# Tuning a minibinder against a GLPGLI family protein

The target is a GLPGLI family protein from Bacteroidota.

Target sequence: MNNSNTDSPLRYSENGRSGTIYFQSAETSLEMWYELAMPPAIIIMGIPEPKYWEAHTKTPLSKREEILGFIGEQVIKDKLSGEGYFLIDDNILSICRGKNPNAN

Starting binder sequence: QNDDEKVLVTMKVILINDDGSLRLVYRSSAEVSRSDALEIIEEILENYKDYEIEIEVIDDDYIRIKVYRYDSDGKKFYTETSFKFNQ

The two are predicted to dock like this:
């Protein structure tokens, strides 16, 4: 049983309103700039767009939403205590408070 | 009236292509109190004091702050935060 936050696949290097989020897994790694944003988003993160995903991550494009979704959920756990949602766009992963207005 | 003034704050992220052309990849807006807007301005200027920054003030009602940054591949982009007063 693993109860330690130190086992998180994410590491954060914070510099005020911005910083870098590092993701590491057996499959790939990502270094993503982030910045505090305007509501409803709390944090926005730069991510590889679909066109360059495979070259950047060495994983198939079909894994993009899965990997980015995992990252989004982990940021929500780490920064919003699990209460939030994420949105994946071509260049930006948004982390938002509250309930996703597009979800039922 | 002045105590209840709202400020429209707009945040954009603009990527700079290799040919110098600009691509808007993020835009979000919110109305905040005047005191919150001034606090955001102060935070931007303090947190990014070592960055390349451009500030524009238009007609005393509009402030635009551009902060130039670099992604993990070394490509330049900027975040623009603008403040429209007297809402």
């Amino acid at each position: 049983m693993n109860n330690s936050n130190t086992d998180s696949p994410l590491r954060y290097s914070e510099n005020g309103r911005s910083g870098t989020i590092y993701f590491q897994s057996a499959e790939t790694s990502l270094e993503m700039w982030y910045e505090l944003a305007m509501p409803p988003a709390i944090i926005i993160m730069g991510i590889p767009e679909p066109k360059y995903w495979e070259a950047h991550t060495k994983t198939p494009l079909s894994k993009r939403e899965e990997i980015l979704g995992f990252i989004g959920e982990q940021v929500i756990k780490d920064k919003l205590s699990g209460e939030g949602y994420f949105l994946i766009d071509d260049n930006i992963l948004s982390i938002c408070r509250g309930k996703n207005p597009n979800a039922n | 009236q002045n105590d209840d003034e709202k400020v429209l704050v707009t945040m954009k992220v603009i990527l700079i292509n290799d040919d110098g052309s600009l691509r808007l990849v993020y835009r979000s807006s919110a109305e905040v109190s005047r005191s919150d807007a001034l606090e955001i301005i102060e935070e931007i200027l303090e947190n990014y004091k070592d960055y390349e920054i451009e500030i524009e003030v238009i007609d005393d009602d509009y402030i635009r702050i551009k902060v130039y940054r670099y992604d993990s591949d070394g490509k330049k982009f900027y975040t623009e935060t603008s403040f429209k007063f007297n809402q």

Every structure and binding outcome here is a prediction drawn from a computed model of the interface, not a measurement.

## The binder's strands facing target Trp33 and Glu35

Would the binder mutant Phe77→Met bind more weakly or more strongly than the parent sequence, meaning the best design so far? More weakly, the prediction says, so Phe77 stays. Both side chains reach from strand 5 to rest against target Trp33. Elsewhere, binder Lys75 gains contact with target Tyr52, while binder Ser72 stops leaning on target Glu31. Flexible methionine may make a less settled partner for the tryptophan ring.

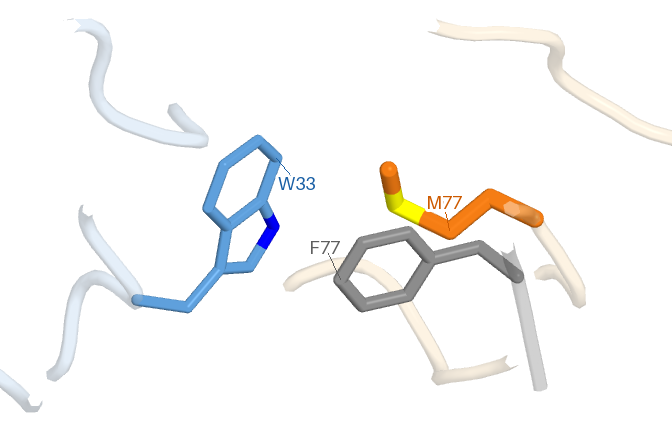
Phe77→Met beside target Trp33, with the old side chain gray, the new one orange and the target blue. In every panel, a dashed line is a polar contact in that particular model; a bond that most other predictions lack is treated as absent in the text.

Does the Met11→Gln mutant bind less or more avidly than the parent sequence? More avidly, by prediction, and the mutation is carried forward. On strand 1, methionine lies against target Glu35, Ala37 and Ile44. Glutamine keeps the Ala37 contact and hydrogen-bonds to target Glu35 and the backbone of Leu36 and Met38, while binder Val13 picks up target Ile92. The amide probably satisfies polar groups that methionine can only cover.

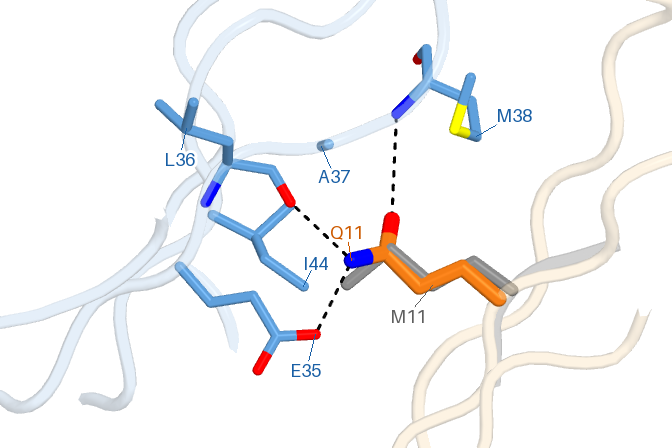
Met11→Gln with target Glu35, Leu36, Ala37, Met38 and Ile44.

Would Arg69→Val tighten or loosen the binder's grip? It loosens the predicted grip greatly, and Arg69 stays. This strand 4 arginine lies against target Trp33 and forms a salt bridge with target Glu35, whereas valine only grazes Trp33. Binder Asn47 also loses a hydrogen bond to the backbone of target Asn15. The likeliest cost is the loss of a positive charge able to reach the glutamate.

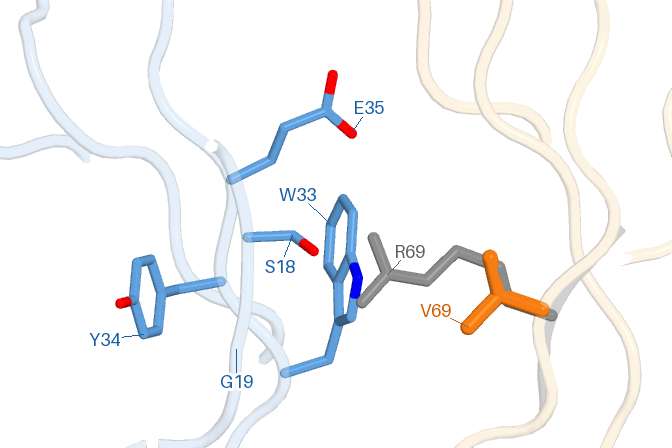
Arg69→Val with target Ser18, Trp33, Tyr34 and Glu35.

Following Asp71→Asn, how does the binder compare with the parent sequence? It is predicted to bind comparably, so Asp71 remains. Either residue on strand 4 only brushes target Trp33, which suggests that the charge here matters little.

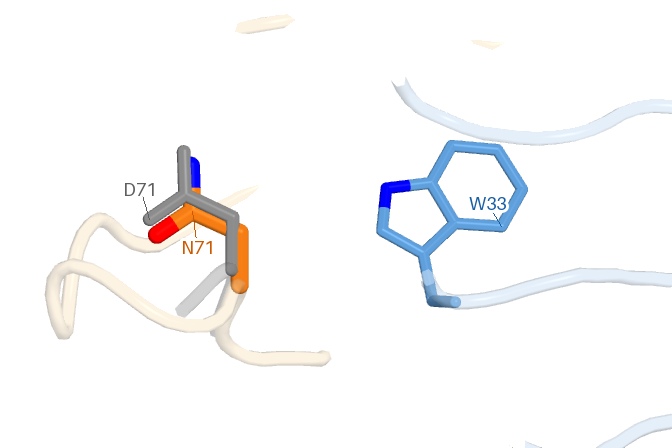
Asp71→Asn near target Trp33.

## A binder loop and the start of strand 1

Would the Asp73→Trp mutant bind more weakly than the parent sequence, or more strongly? More strongly, as modelled, and Trp73 is adopted. The loop aspartate hydrogen-bonds to target His56, whereas tryptophan spreads over target Ile47, Pro48 and His56. Binder Ser28 and Ala30 also engage target Pro39, and binder Tyr48 gains a hydrogen bond to target Ser18. The benefit could come from removing the aspartate or from these wider shifts, so the ring itself need not be responsible.

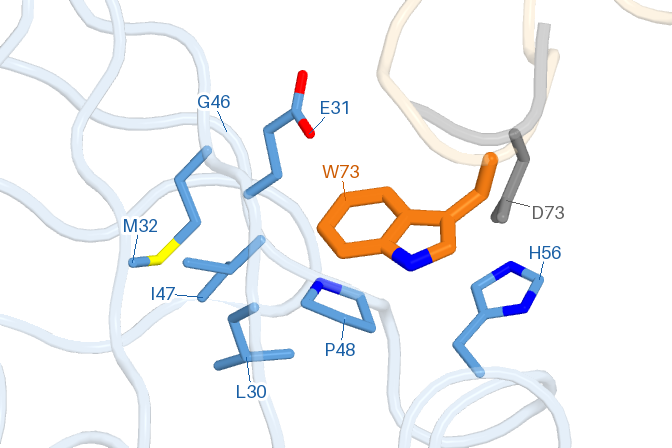
Asp73→Trp with target Ile47, Pro48, His56 and their neighbors.

Does Val9→Arg make the binder hold the target less or more avidly? About equally avidly, in the prediction, so Val9 stays. Both strand 1 residues touch target Met38, but arginine brings its charge close to target Arg17. Binder Gln11 and Ser28 lose hydrogen bonds to the target backbone, and binder Val13 leaves target Ile92. These contacts look unfavorable and do not explain the even result.

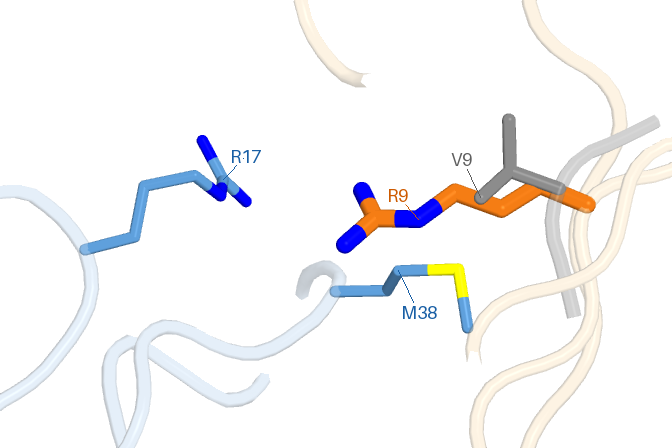
Val9→Arg with target Arg17 and Met38.

## The binder's helix and neighboring strands

Would Asn47→Asp, on the binder's helix, tighten or loosen the grip? Neither, by computation, and the parent sequence is unchanged. Aspartate keeps the main-chain hydrogen bond to target Asn15, the contact with target Gly16 and the bond to the backbone of target Arg17. It gives up asparagine's bond to the Asn15 backbone, which therefore appears dispensable.

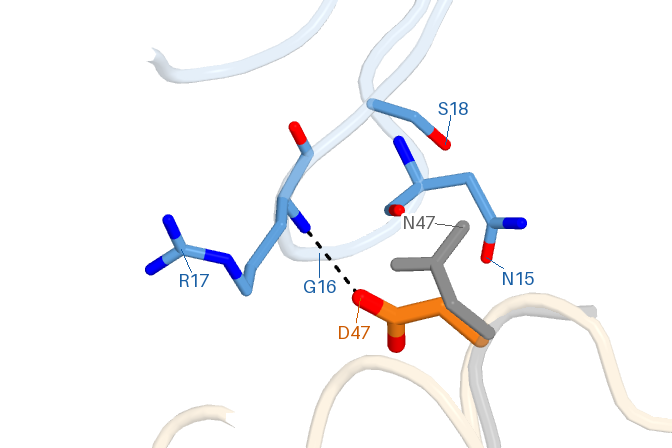
Asn47→Asp with target Asn15, Gly16, Arg17 and Ser18.

Following Tyr26→Trp, how does the binder fare against the parent sequence? Its predicted binding is comparable, and Tyr26 is retained. Both rings extend from strand 2 onto target Ile44 and Ile92, and tryptophan also reaches target Ala37 and hydrogen-bonds to Ser94. Binder Arg69 gains contact with target Trp33, while binder Tyr48 loses its bond to target Ser18. Tyrosine may already cover the useful part of this nonpolar patch.

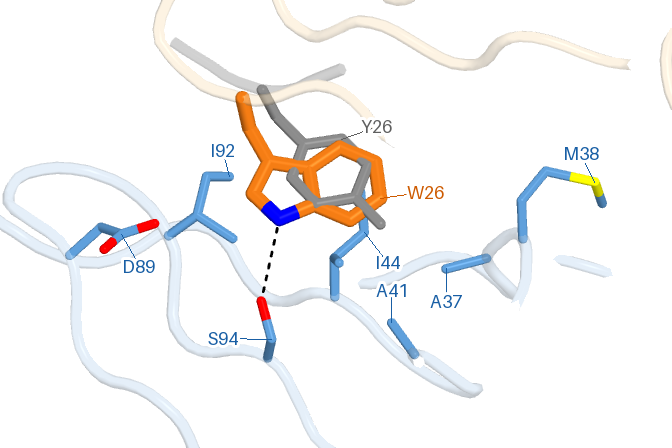
Tyr26→Trp with target Ala37, Ile44, Ile92 and Ser94.

Would the Tyr48→His mutant bind more weakly or more strongly? Probably neither, as the predictions are roughly equal, so Tyr48 stays. This helix tyrosine rests on target Ser18 and hydrogen-bonds to both it and target Glu35. Histidine keeps only the Ser18 bond, and binder Ser28 loses its bond to the backbone of target Pro39. The tyrosine's link to Glu35 seems optional.

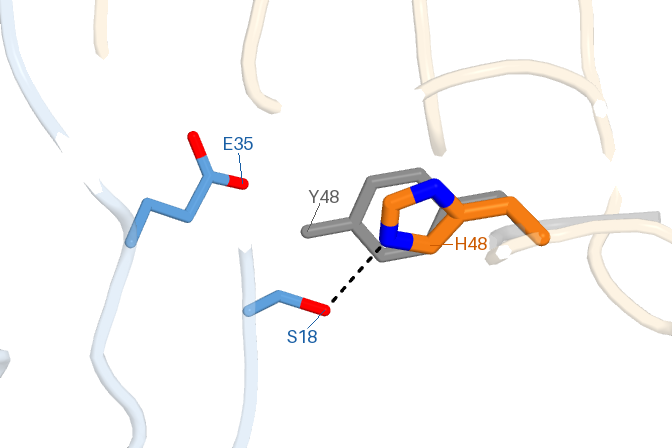
Tyr48→His with target Ser18 and Glu35.

Is the Gln11→Arg mutant a less or more avid binder than the parent sequence? Less avid, by prediction, so Gln11 remains. In the parent, glutamine touches target Ala37 and hydrogen-bonds to the backbone of target Leu36 and Met38. Arginine keeps only the Leu36 bond and adds a salt bridge to target Glu35, but sits near target Arg17. Binder Ala30 and Asn47 also lose links to target Pro39 and Arg17, respectively. Charge repulsion and a poorer fit may outweigh the new bridge.

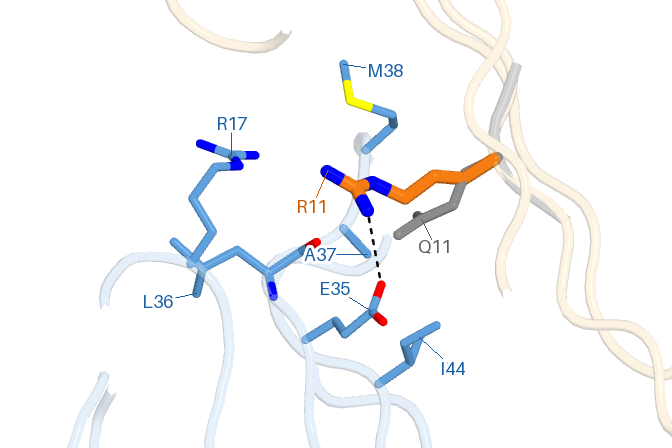
Gln11→Arg with target Arg17, Glu35, Leu36, Ala37 and Met38.

Would Tyr48→Phe tighten or loosen the binder's hold? Neither is expected, and tyrosine is kept. Phenylalanine still rests on target Ser18 but, lacking the hydroxyl, cannot hydrogen-bond to it or to target Glu35. Binder Arg23 also loses its bond to target Asn91. Taken with the histidine mutant, this suggests that the tyrosine's hydrogen bonds are not essential.

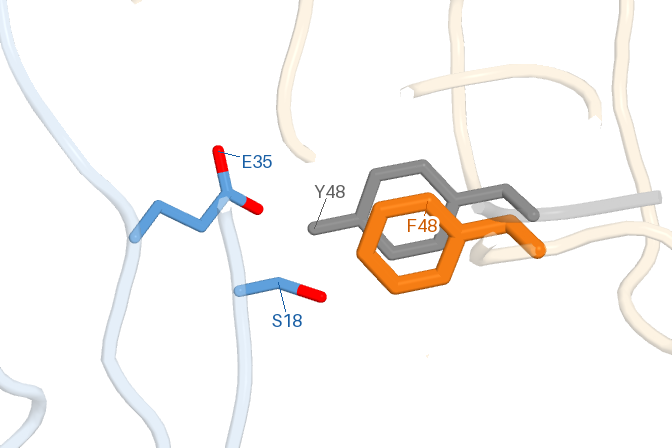
Tyr48→Phe with target Ser18 and Glu35.

Following Asn47→Thr, how does the binder compare with the parent sequence? It is predicted to bind better and becomes the new parent. Threonine drops the contacts with target Asn15 and Gly16, keeps the hydrogen bond to the backbone of target Arg17 and now nestles against that residue. Binder Arg69 gains a bond to target Ser18, although binder Gln11 loses its bond to target Met38, and binder Ser28 and Ala30 leave target Pro39. A compact side chain offering both a hydroxyl and a methyl group may suit this target loop.

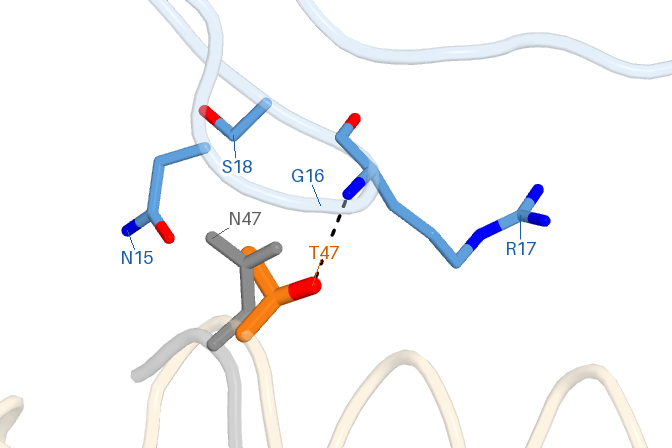
Asn47→Thr with target Asn15, Gly16, Arg17 and Ser18.

## Charge pairs at target Glu35 and Arg17

Would the Arg69→Lys mutant bind more weakly than the parent sequence, or more strongly? The modelled binding is roughly equal, so Arg69 stays. Lysine loses the hydrogen bond to target Ser18 but preserves the salt bridge with target Glu35. Set beside the valine mutant, this points to a long, positively charged side chain as the feature that counts.

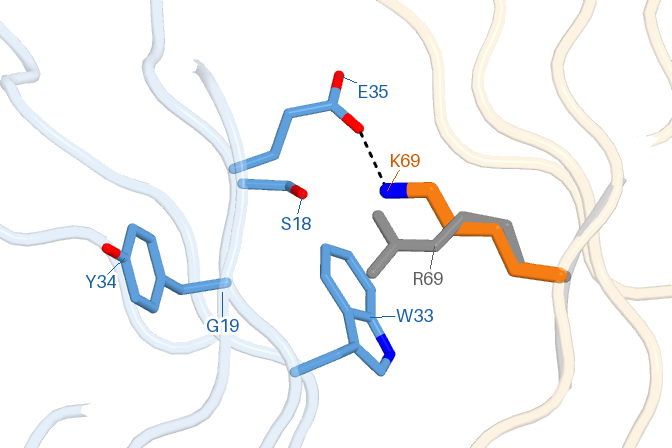
Arg69→Lys with target Ser18, Trp33, Tyr34 and Glu35.

Does the Glu43→Trp mutant bind less or more avidly? Less avidly, as computed, and Glu43 remains. Both helix residues lie against target Arg17, but only glutamate forms a salt bridge with it. With tryptophan present, binder Ile40 and Thr47 also lose their hold on Arg17. The bulky ring may disturb these neighbors, so the missing bridge is not necessarily the cause.

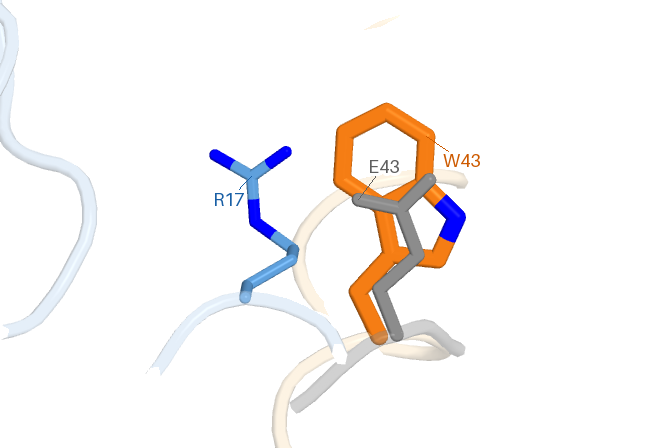
Glu43→Trp beside target Arg17.

## Nonpolar patches and the surrounding surface

Would Tyr26→Met tighten or loosen the binder's grip? Loosen it, according to the prediction, so Tyr26 stays. Methionine still meets target Ile44 and Ile92. Elsewhere, binder Gln11 regains its bond to the backbone of target Met38, and binder Ile40 leaves target Arg17. Since tryptophan is tolerated here, a broad, rigid ring probably covers the isoleucines better than a thin, flexible chain.

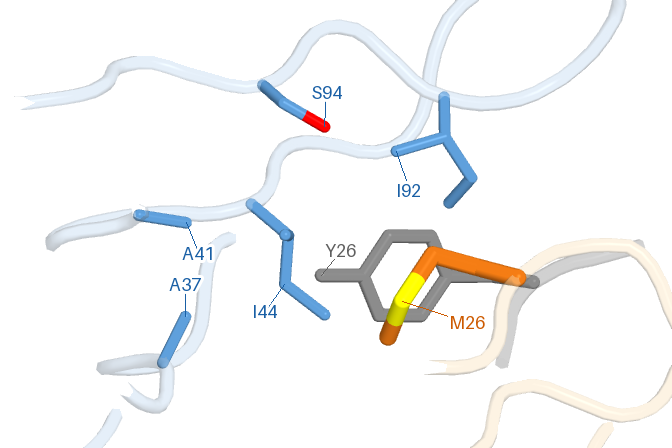
Tyr26→Met with target Ala37, Ile44, Ile92 and Ser94.

Following Trp73→Ser, how does the binder measure up to the parent sequence? It is expected to bind comparably, and Trp73 is retained. In the parent, tryptophan covers target Pro48 and His56, whereas serine scarcely reaches His56. Binder Arg69 also loses its bond to target Ser18. The earlier gain at this position may thus owe more to removing aspartate than to adding a large ring.

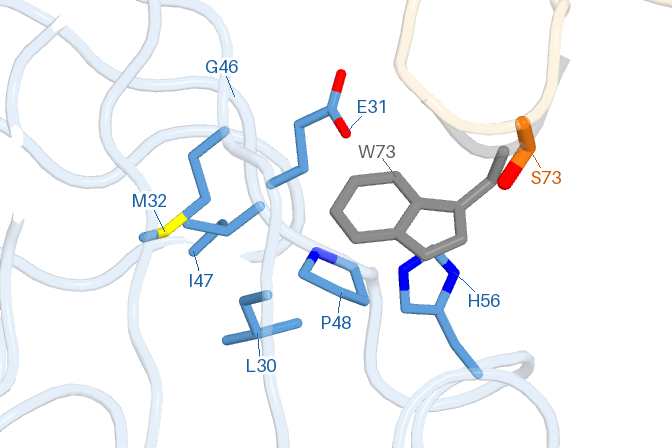
Trp73→Ser with target Ile47, Pro48, His56 and their neighbors.

Would the Val32→Tyr mutant bind more weakly or more strongly? Neither, in the model, so Val32 stays. On strand 2, valine only skims target Met38, while tyrosine settles against it. That extra contact apparently adds little.

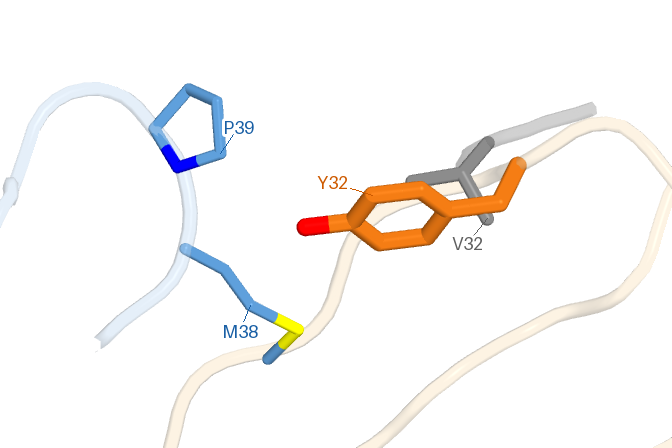
Val32→Tyr with target Met38 and Pro39.

Does Glu43→Gly leave the binder less or more avid than the parent sequence? About equally avid, by prediction, and Glu43 is kept. Glycine gives up the salt bridge and nearly all contact with target Arg17. This supports the inference that tryptophan's penalty here comes from its bulk rather than from the lost charge.

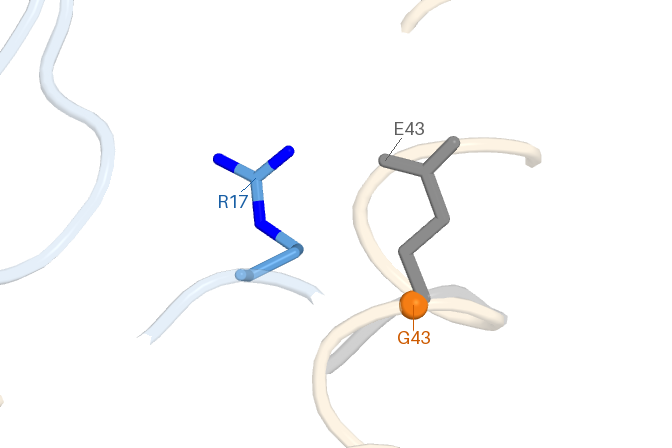
Glu43→Gly beside target Arg17.

Would Phe77→Leu tighten or loosen the binder's hold? Neither, the prediction suggests, so Phe77 remains. Leucine sits against target Trp33 as phenylalanine does, so an aromatic ring seems unnecessary. Its branched shape may fit better than methionine's, though the Trp33 contact alone does not distinguish them and the mutants come from different parents.

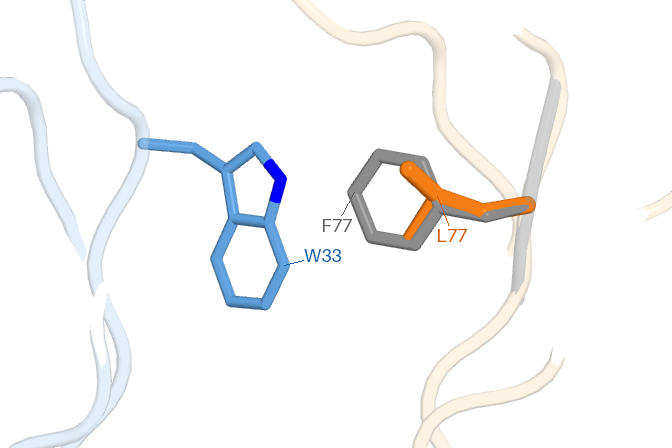
Phe77→Leu beside target Trp33.

## The whole interface

The best design carries Met11→Gln, Asn47→Thr and Asp73→Trp. It is predicted to bind far better than the starting binder, and its interface is modelled with confidence.

Final binder sequence: QNDDEKVLVTQKVILINDDGSLRLVYRSSAEVSRSDALEIIEEILETYKDYEIEIEVIDDDYIRIKVYRYDSWGKKFYTETSFKFNQ

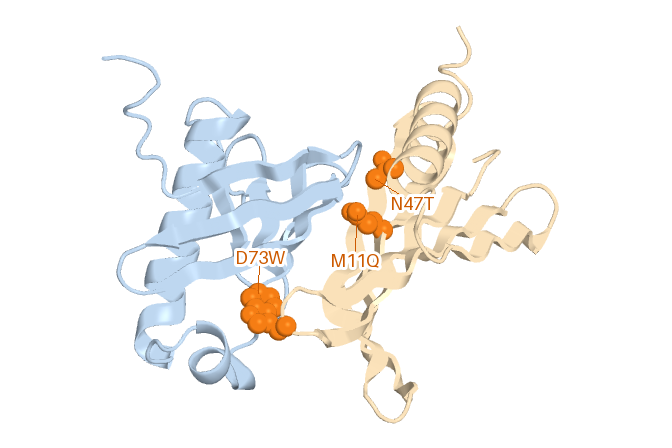
The final complex, with the target pale blue, the binder pale orange and the side chains of binder Gln11, Thr47 and Trp73 as orange spheres.

Around target Glu35, the predictions favor a long positive side chain, arginine or lysine, at binder position 69, and a glutamine at position 11 that can hydrogen-bond to the nearby target backbone. On the nonpolar patches, they favor tyrosine or tryptophan at binder position 26, over target Ile44 and Ile92, and phenylalanine or leucine at position 77, against target Trp33. Threonine is preferred at binder position 47, beside target Arg17, while tryptophan and serine serve about equally at position 73. Binder positions 9, 32, 48 and 71 tolerate the mutations tried.

In the binder, the predictions disfavor valine at 69 above all. They also count against methionine at 11, 26 or 77, arginine at 11, aspartate at 73 and a bulky tryptophan at 43, where even glycine is tolerated.